Side-chain swaps in a minibinder against a putative Entamoeba calmodulin

A phenylalanine near the start of the target chain stood out, with three side chains from one binder helix resting against it. The target was a putative calmodulin from Entamoeba, and the binder a three-helix protein of 93 residues. All structures and binding outcomes here were predicted by computer, and none was measured.

Target sequence: MSMEIEAPNANTQKIRDCFNFYDRDYDGKIDVKQLGTLIRSLGCAPTEDEVNSYIKEFAIEGETFQIEQFELIMEREQSKPDTREIKLRKAFEVFDQDKDGKIKASDLAHNLTTVGDKMTKEEVEKVFSILGITMESDIDLATFLKLVAL

Starting binder: MLTRREELGEEFKRLRELLQDVKPRIPNEEIRRLADEAFVDLLAFAFQYESVGDDDEEGLAVLEMYLDRAEYLLRIAERAIEEAERRRRRGGR

Backbone model:
Amino acid sequence: MSMEIEAPNANTQKIRDCFNFYDRDYDGKIDVKQLGTLIRSLGCAPTEDEVNSYIKEFAIEGETFQIEQFELIMEREQSKPDTREIKLRKAFEVFDQDKDGKIKASDLAHNLTTVGDKMTKEEVEKVFSILGITMESDIDLATFLKLVAL
Amino acid sequence: MLTRREELGEEFKRLRELLQDVKPRIPNEEIRRLADEAFVDLLAFAFQYESVGDDDEEGLAVLEMYLDRAEYLLRIAERAIEEAERRRRRGGR
């Protein structure tokens, strides 16, 4: 971060911080193999074909990208509809059996603890405690989205 | 050979272990906030994993995003923890 550079808005600063984090050698260049990782680190979910398309269009000699290319890529990617919220809303609707806009915290806890080796019961109970949720609570969509916040 | 979905499931386990390693080393509120944000991403992954099939490209991309964002936040936290631990050791000697 240079005092000679115009102060960027908050989104531009997040993009630059991410780039700088992955630019471990401080040479201003990042390998294209990491492009998907950077985009996803900032909360965007491009498909593999979309990442490959960005590499084809923007990469320098097909091998690296610099902050200027990454900023252009993120501008295009962030202009897309946010499919994450759509997927979360769809998942919530599957569990809302009564169609009253709420799911039982016990059902959510069951899902989180029984899907293979995902989470322990203790971990789920701790999160619920922090959020003021008991196993007897109902969770509405707004609370659910806050729980898995962007 | 693991499918892409199964590979994401294995990566989730690895990141859960990384979070567990970071948690007892948290020196301050700012680092705890990063770890909390990463945990929320892992929670989102766990909730959605069963609803995403092997052929759901967009769903798999979302699952992968949760893991990469969680890892990014945890690696930032890890660097800050290591720096704080280095300063404590030198200041204590």
């Amino acid at each position: 971060m240079s005092m000679e550079i115009e102060a960027p808005n908050a989104n531009t600063q997040k993009i630059r911080d991410c780039f700088n984090f992955y630019d471990r050698d401080y040479d201003g260049k990042i390998d294209v193999k990491q492009l998907g990782t950077l985009i996803r680190s900032l909360g965007c979910a491009p498909t593999e074909d979309e990442v490959n398309s960005y590499i084809k269009e923007f990469a320098i000699e097909g091998e690296t990208f610099q902050i200027e290319q990454f900023e252009l890529i993120m501008e295009r990617e962030q202009s897309k509809p946010d499919t994450r919220e759509i997927k979360l809303r769809k998942a919530f609707e599957v569990f809302d059996q009564d169609k009253d806009g709420k799911i039982k915290a016990s059902d959510l806890a069951h899902n989180l603890t029984t899907v293979g080796d995902k989470m322990t019961k203790e971990e789920v109970e701790k999160v619920f405690s922090i959020l003021g949720i008991t196993m007897e609570s109902d969770i509405d969509l707004a609370t659910f989205l806050k729980l898995v916040a962007l | 050979m693991l499918t892409r979905r199964e590979e994401l499931g294995e990566e989730f386990k690895r990141l859960r272990e990384l979070l567990q390693d970071v948690k007892p080393r948290i020196p301050n509120e700012e680092i705890r906030r990063l770890a909390d944000e990463a945990f929320v991403d892992l929670l989102a992954f766990a909730f959605q994993y069963e609803s995403v099939g092997d052929d759901d490209e967009e769903g798999l991309a979302v699952l992968e995003m949760y893991l990469d964002r969680a890892e990014y936040l945890l690696r930032i936290a890890e660097r800050a923890i290591e720096e704080a631990e280095r300063r404590r050791r030198r200041g204590g000697r």

Each mutant was made from, and compared with, the best binder so far, called the template. Swaps always refer to binder residues.

Against the starting template, p.Arg69Tyr was predicted to bind far more weakly. Arg69, on helix 3, had rested against the target's Ser41, near the like charge of its Arg84. The mutant could not be placed reliably on the target, so a poor fit of the large, rigid ring was only an inference.

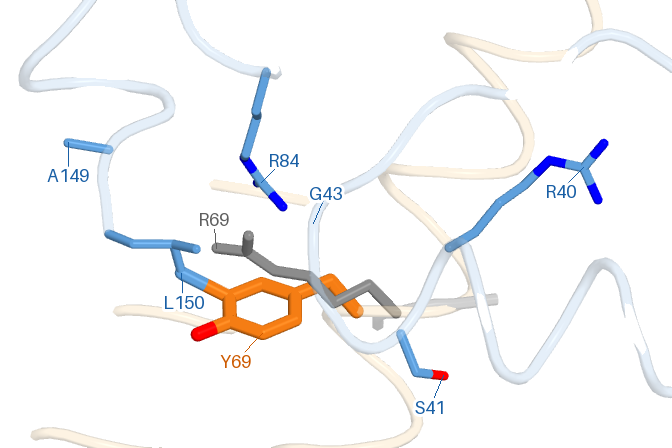
The p.Arg69Tyr swap, old side chain gray and new orange, with target residues including Ser41, Gly43 and Arg84 in blue. Dashes in these pictures mark polar contacts in a single prediction; the discussion ignores those that don't recur across predictions.

For p.Phe47Thr + p.Ala61Ile + p.Tyr66Glu + p.Arg75Ile, predicted binding went down. On helix 2, Phe47 had nestled among the target's Ala91, Phe95, Leu108 and Phe144, whereas threonine reached only Leu112 and Phe144. On helix 3, Ile61 added target Thr47, Glu66 lost target Arg84, and Ile75 kept target Phe21. An underfilled hydrophobic pocket was a plausible cause, though no swap was isolated.

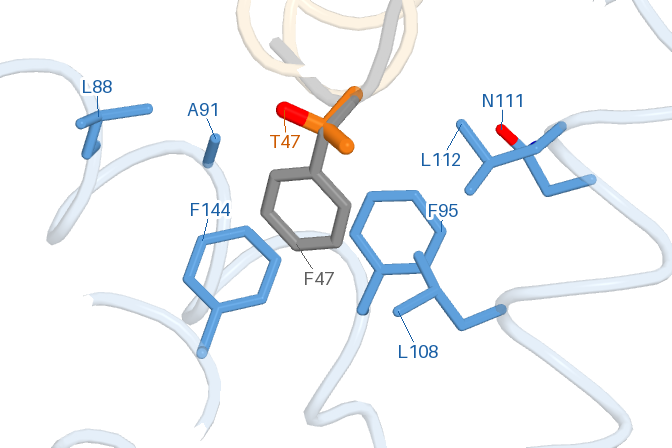
The p.Phe47Thr swap among target Ala91, Phe95, Leu108, Leu112 and Phe144.

The combination p.Phe47Met + p.Arg69Tyr + p.Arg75Asp + p.Ile76Ala was likely a large setback. It replaced the pocket-filling ring and two side chains lying against target Phe21, and gave no dependable bound structure. Tyr69 had been very damaging alone and could have accounted for the loss.

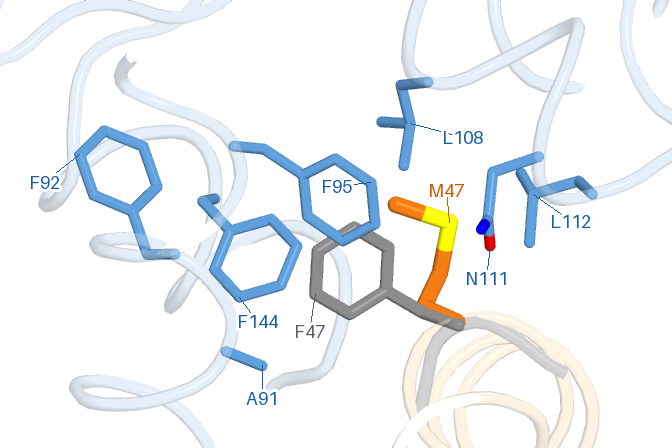
The p.Phe47Met swap, laid onto the template's pose, near target Phe92, Phe95 and Phe144.

The p.Arg4Asn mutant was expected to bind about as well as the template. Arg4, on helix 1, had formed a salt bridge with target Glu48, while the shorter, neutral asparagine made no lasting contact. The bridge appeared dispensable, but the template stayed unchanged.

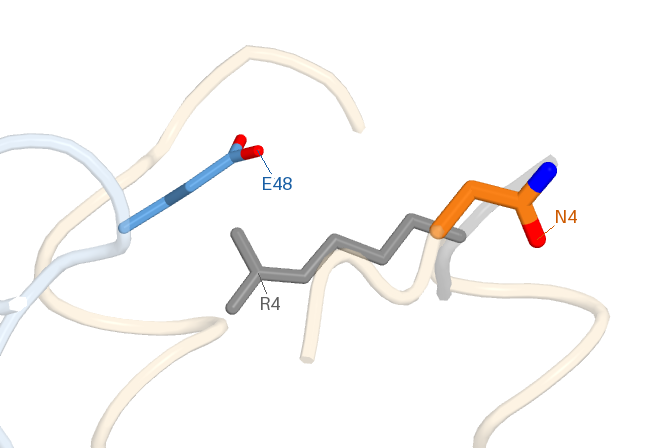
The p.Arg4Asn swap beside target Glu48.

With p.Val40Met + p.Ala46Tyr + p.Ala61Tyr + p.Arg69Phe, modelled binding weakened sharply. Val40 and Ala61 had touched target Val148 and Ala45 respectively, and Ala46 had grazed target Leu112 and Met119. No trustworthy complex emerged. Crowding at these small positions or another large ring at 69 might have been responsible.

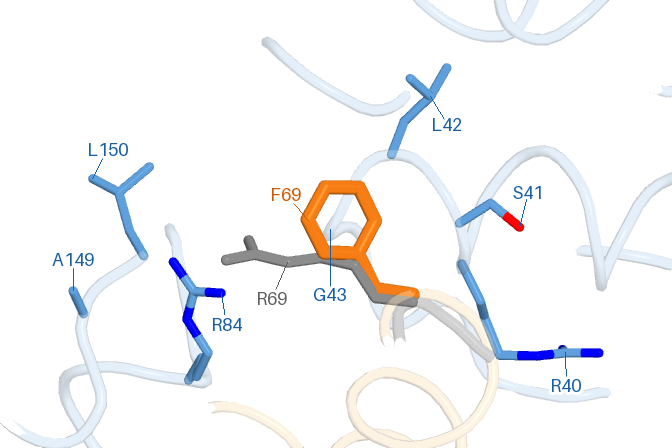
The p.Arg69Phe swap, laid onto the template's pose, near target Ser41, Gly43 and Arg84.

Compared with the template, p.Glu50Gln was predicted to be stronger. Glu50, on helix 2, had lain against target Val115, and glutamine instead formed a hydrogen bond with target Asn111. A neutral amide probably suited the edge of the hydrophobic pocket better than a carboxylate. This mutant became the template.

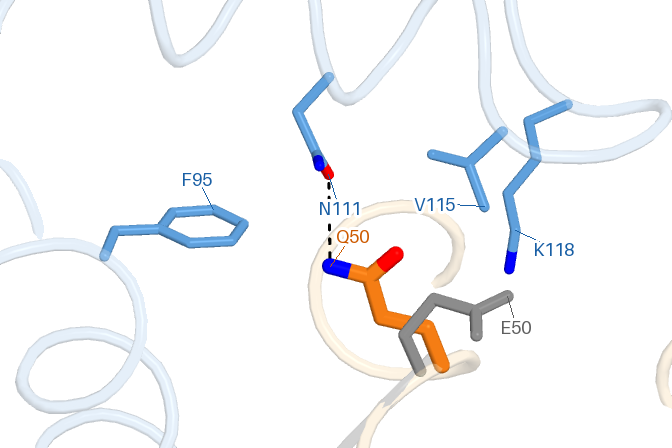
The p.Glu50Gln swap near target Asn111 and Val115.

For p.Gln50Leu, computed binding stayed put. Leucine traded the hydrogen bond for nonpolar contact with the target's Phe95 and Val115. The tie suggested that losing the charge had mattered more than gaining that particular bond. Gln50 was retained.

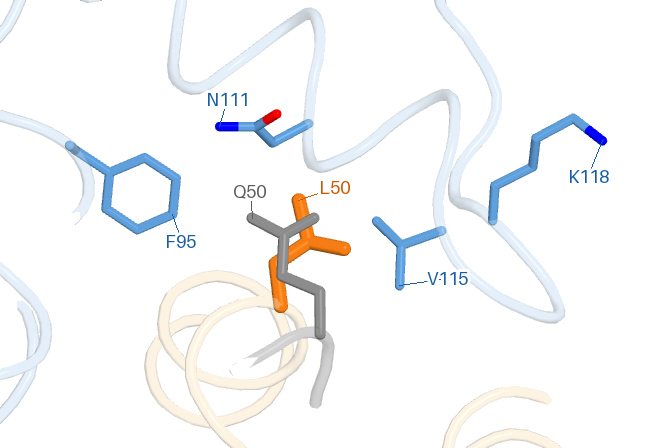
The p.Gln50Leu swap near target Phe95, Asn111 and Val115.

The p.Met65Arg swap was likely a major setback. Met65, on helix 3, had lain among the target's Arg40, Gly43, Cys44, Ala45 and Arg84. Arginine kept most of these contacts and hydrogen-bonded to the Gly43 backbone, but brought a positive charge close to Arg84. Repulsion probably outweighed the new bond, and binder Asp56 also lost its salt bridge to target Lys87.

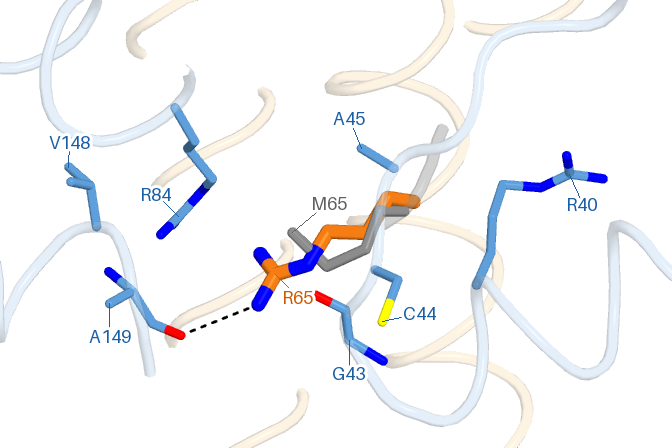
The p.Met65Arg swap among target Arg40, Gly43, Ala45 and Arg84.

The p.Glu10Gln mutant was predicted to bind more avidly than the template, and replaced it. The swap removed a negative charge from helix 1, but neither side chain touched the target consistently, so the contacts did not explain the gain.

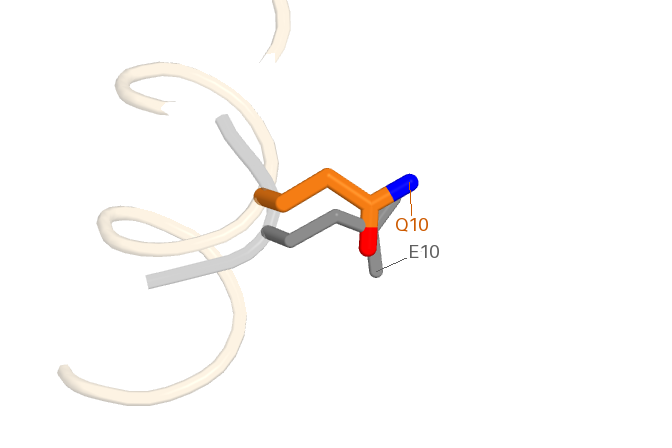
The p.Glu10Gln swap, with no target residue near enough to draw.

With p.Gln50Ile + p.Val62Leu + p.Tyr72His + p.Arg79Val, predicted binding weakened. Gln50 by now only brushed target Asn111, and Ile50 likewise skimmed target Phe95 and Val115. Leu62 added target Lys87. His72 kept tyrosine's neighbours on the target (Cys18, Phe21, Tyr22 and Ser41), but hydrogen-bonded to Tyr22 instead of the Cys18 backbone. Val79 scarcely reached target Phe21, which arginine had covered. Looser packing around that ring may have contributed, though the swaps were not separated.

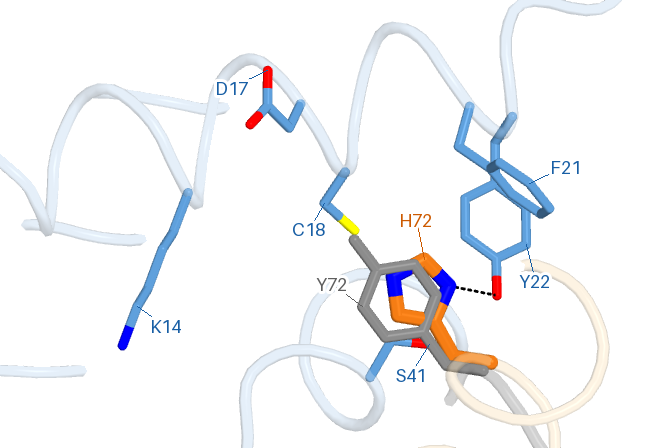
The p.Tyr72His swap among target Cys18, Phe21, Tyr22 and Ser41.

Against the template, p.Arg69His + p.Arg75Met was computed to be weaker. Histidine only grazed the target from Arg40 to Gly43, giving up arginine's firmer contact with Ser41, while Met75 kept its predecessor's contact with target Phe21. Elsewhere, binder Gln20 lost a hydrogen bond to target Glu123.

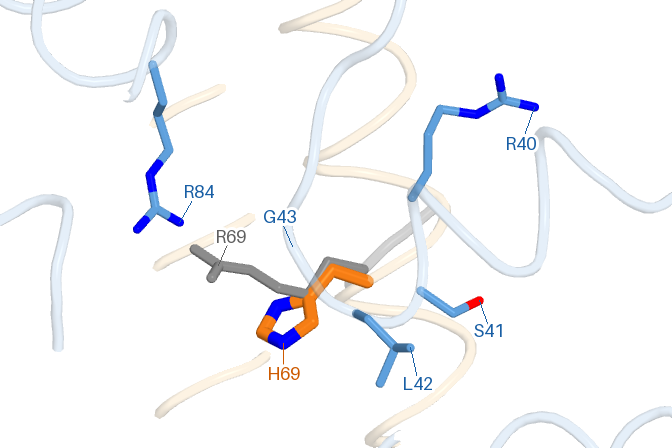
The p.Arg69His swap of the double mutant, near target Ser41, Gly43 and Arg84.

For p.Arg69His alone, predicted binding also went down, so the preceding loss did not require Met75. Histidine again sat loosely, and binder Phe47 lost contact with target Leu88 and Phe92. In this template, arginine's reach seemed worth its closeness to target Arg84.

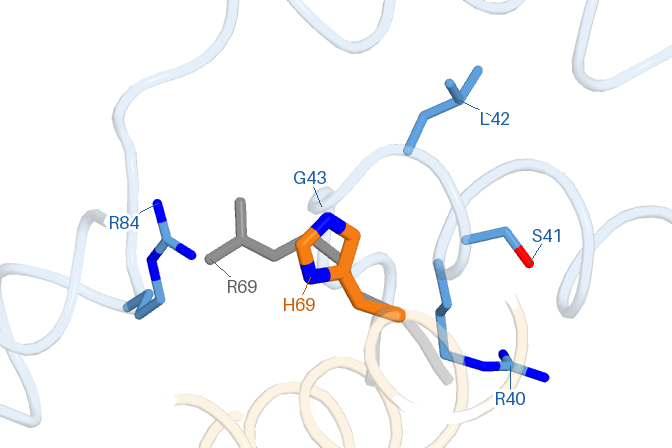
The single p.Arg69His swap near target Arg40, Ser41, Leu42 and Gly43.

The pair p.Gln10Glu + p.Ala84Val was likely a setback. Neither binder position, on helices 1 and 3, held a target contact before or after, leaving no direct structural explanation. The result agreed with the earlier preference for Gln10, although Val84 might have shared the cost.

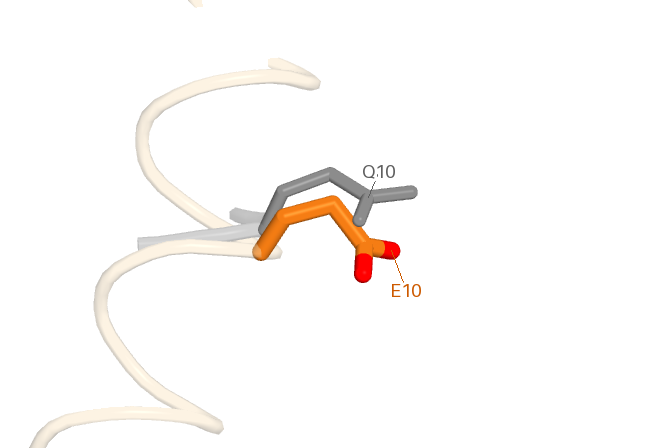
The p.Gln10Glu swap, with no target residue within drawing distance.

The p.Ser51Thr + p.Arg75Met mutant was expected to bind more avidly than the template. On helix 2, Thr51, one methyl group larger than serine, kept target Ala91 and added Val94. Met75 lay against target Tyr22 as well as Phe21, and binder Leu43 gained target Phe128. Both swaps plausibly extended nonpolar packing, and neither could take sole credit. Both were carried forward.

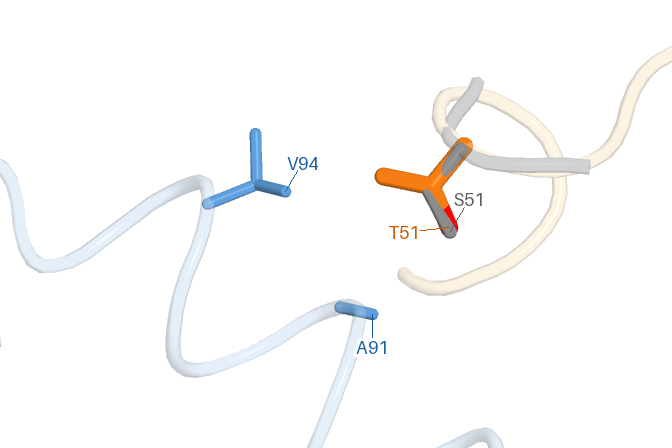
The p.Ser51Thr swap beside target Ala91 and Val94.

With p.Arg79His, modelled binding held steady. Arg79, on helix 3, had leaned on target Phe21 and hydrogen-bonded to its backbone, whereas histidine made no persistent contact. Those interactions apparently added little overall. The template kept arginine.

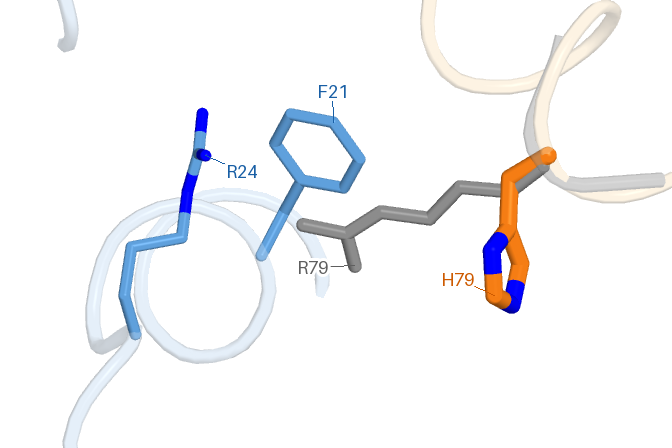
The p.Arg79His swap near target Phe21 and Arg24.

Relative to the template, p.Glu7Gln + p.Phe12His + p.Glu37Lys + p.Phe39Ala was predicted to be stronger. Binder positions 7 and 37 had no regular target partner before or after. Phe12 had touched target Asp117, while His12 only grazed target Met119. On helix 2, Phe39 had lain across the target's Glu123, Lys126, Val127 and Ile130, and alanine merely brushed the last two. Meanwhile, binder Arg16 and Ala44 gained contact with target Met119 and Val148 respectively. Less bulk may have let the binder settle, or less negative charge may have helped. All four swaps entered the template.

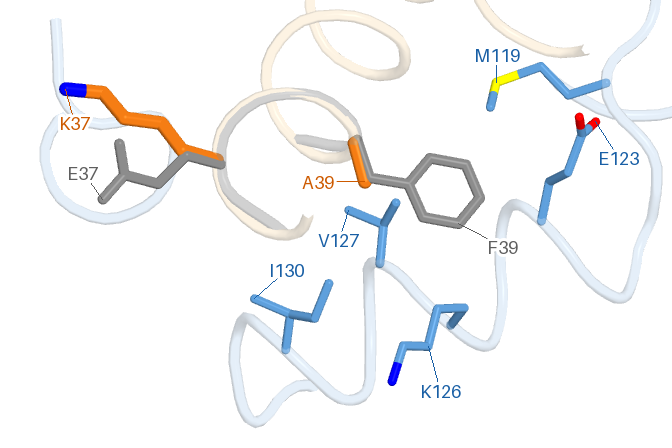
The p.Phe39Ala and p.Glu37Lys swaps with target Glu123, Lys126, Val127 and Ile130.

For p.Arg69His on this template, computed binding stayed put. Histidine exchanged arginine's contacts with target Ser41 and Gly43 for one with target Leu150. Binder Met65 also reached that leucine, and binder Tyr66 gained target Arg84. This new packing may have offset the cost seen earlier, but the swap was not adopted.

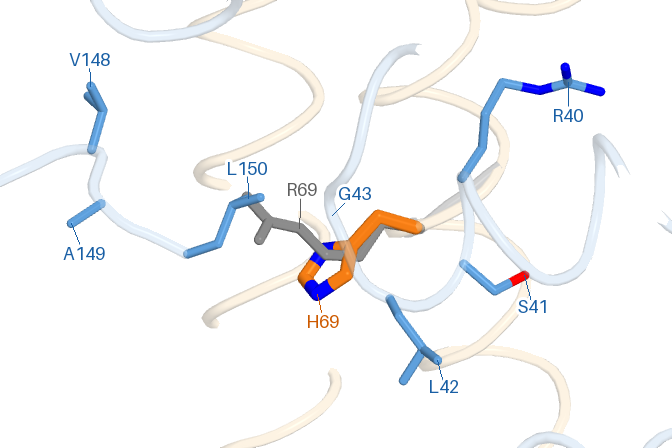
The p.Arg69His swap near target Ser41, Gly43 and Leu150.

The best design carried p.Glu7Gln + p.Glu10Gln + p.Phe12His + p.Glu37Lys + p.Phe39Ala + p.Glu50Gln + p.Ser51Thr + p.Arg75Met. It was predicted to bind far better than the starting binder, through a confidently modelled interface.

Final binder: MLTRREQLGQEHKRLRELLQDVKPRIPNEEIRRLADKAAVDLLAFAFQYQTVGDDDEEGLAVLEMYLDRAEYLLMIAERAIEEAERRRRRGGR

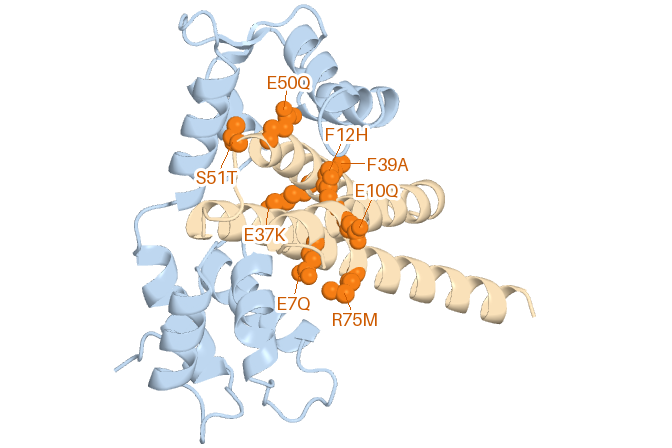
The final complex, target pale blue and binder pale orange, with side chains that differ from the start as orange spheres.

Overall, the predictions favored a binder that covered two nonpolar regions of the target. On helix 2, this meant a large hydrophobic side chain, Phe47, in the pocket lined by target Phe92, Phe95, Leu108 and Phe144. Binder Val40, Leu43 and Thr51 supported it, with an uncharged glutamine or leucine at position 50. On helix 3, Tyr72, Met75 and Ile76 gathered around target Phe21, neutral Met65 lay beside target Arg84, and acidic Glu64 and Asp68 paired with target Arg40. Arginine was the most dependable choice at binder position 69, and glutamine was preferred to glutamate at 10.

The predictions argued against a positive charge at binder position 65 and a large aromatic ring at 69, where even histidine was tolerated in only one template. Less certainly, since other swaps accompanied them, they disfavored smaller side chains at 47 and 72. The binder's peripheral Arg4 and Arg79 could each be replaced at little predicted cost.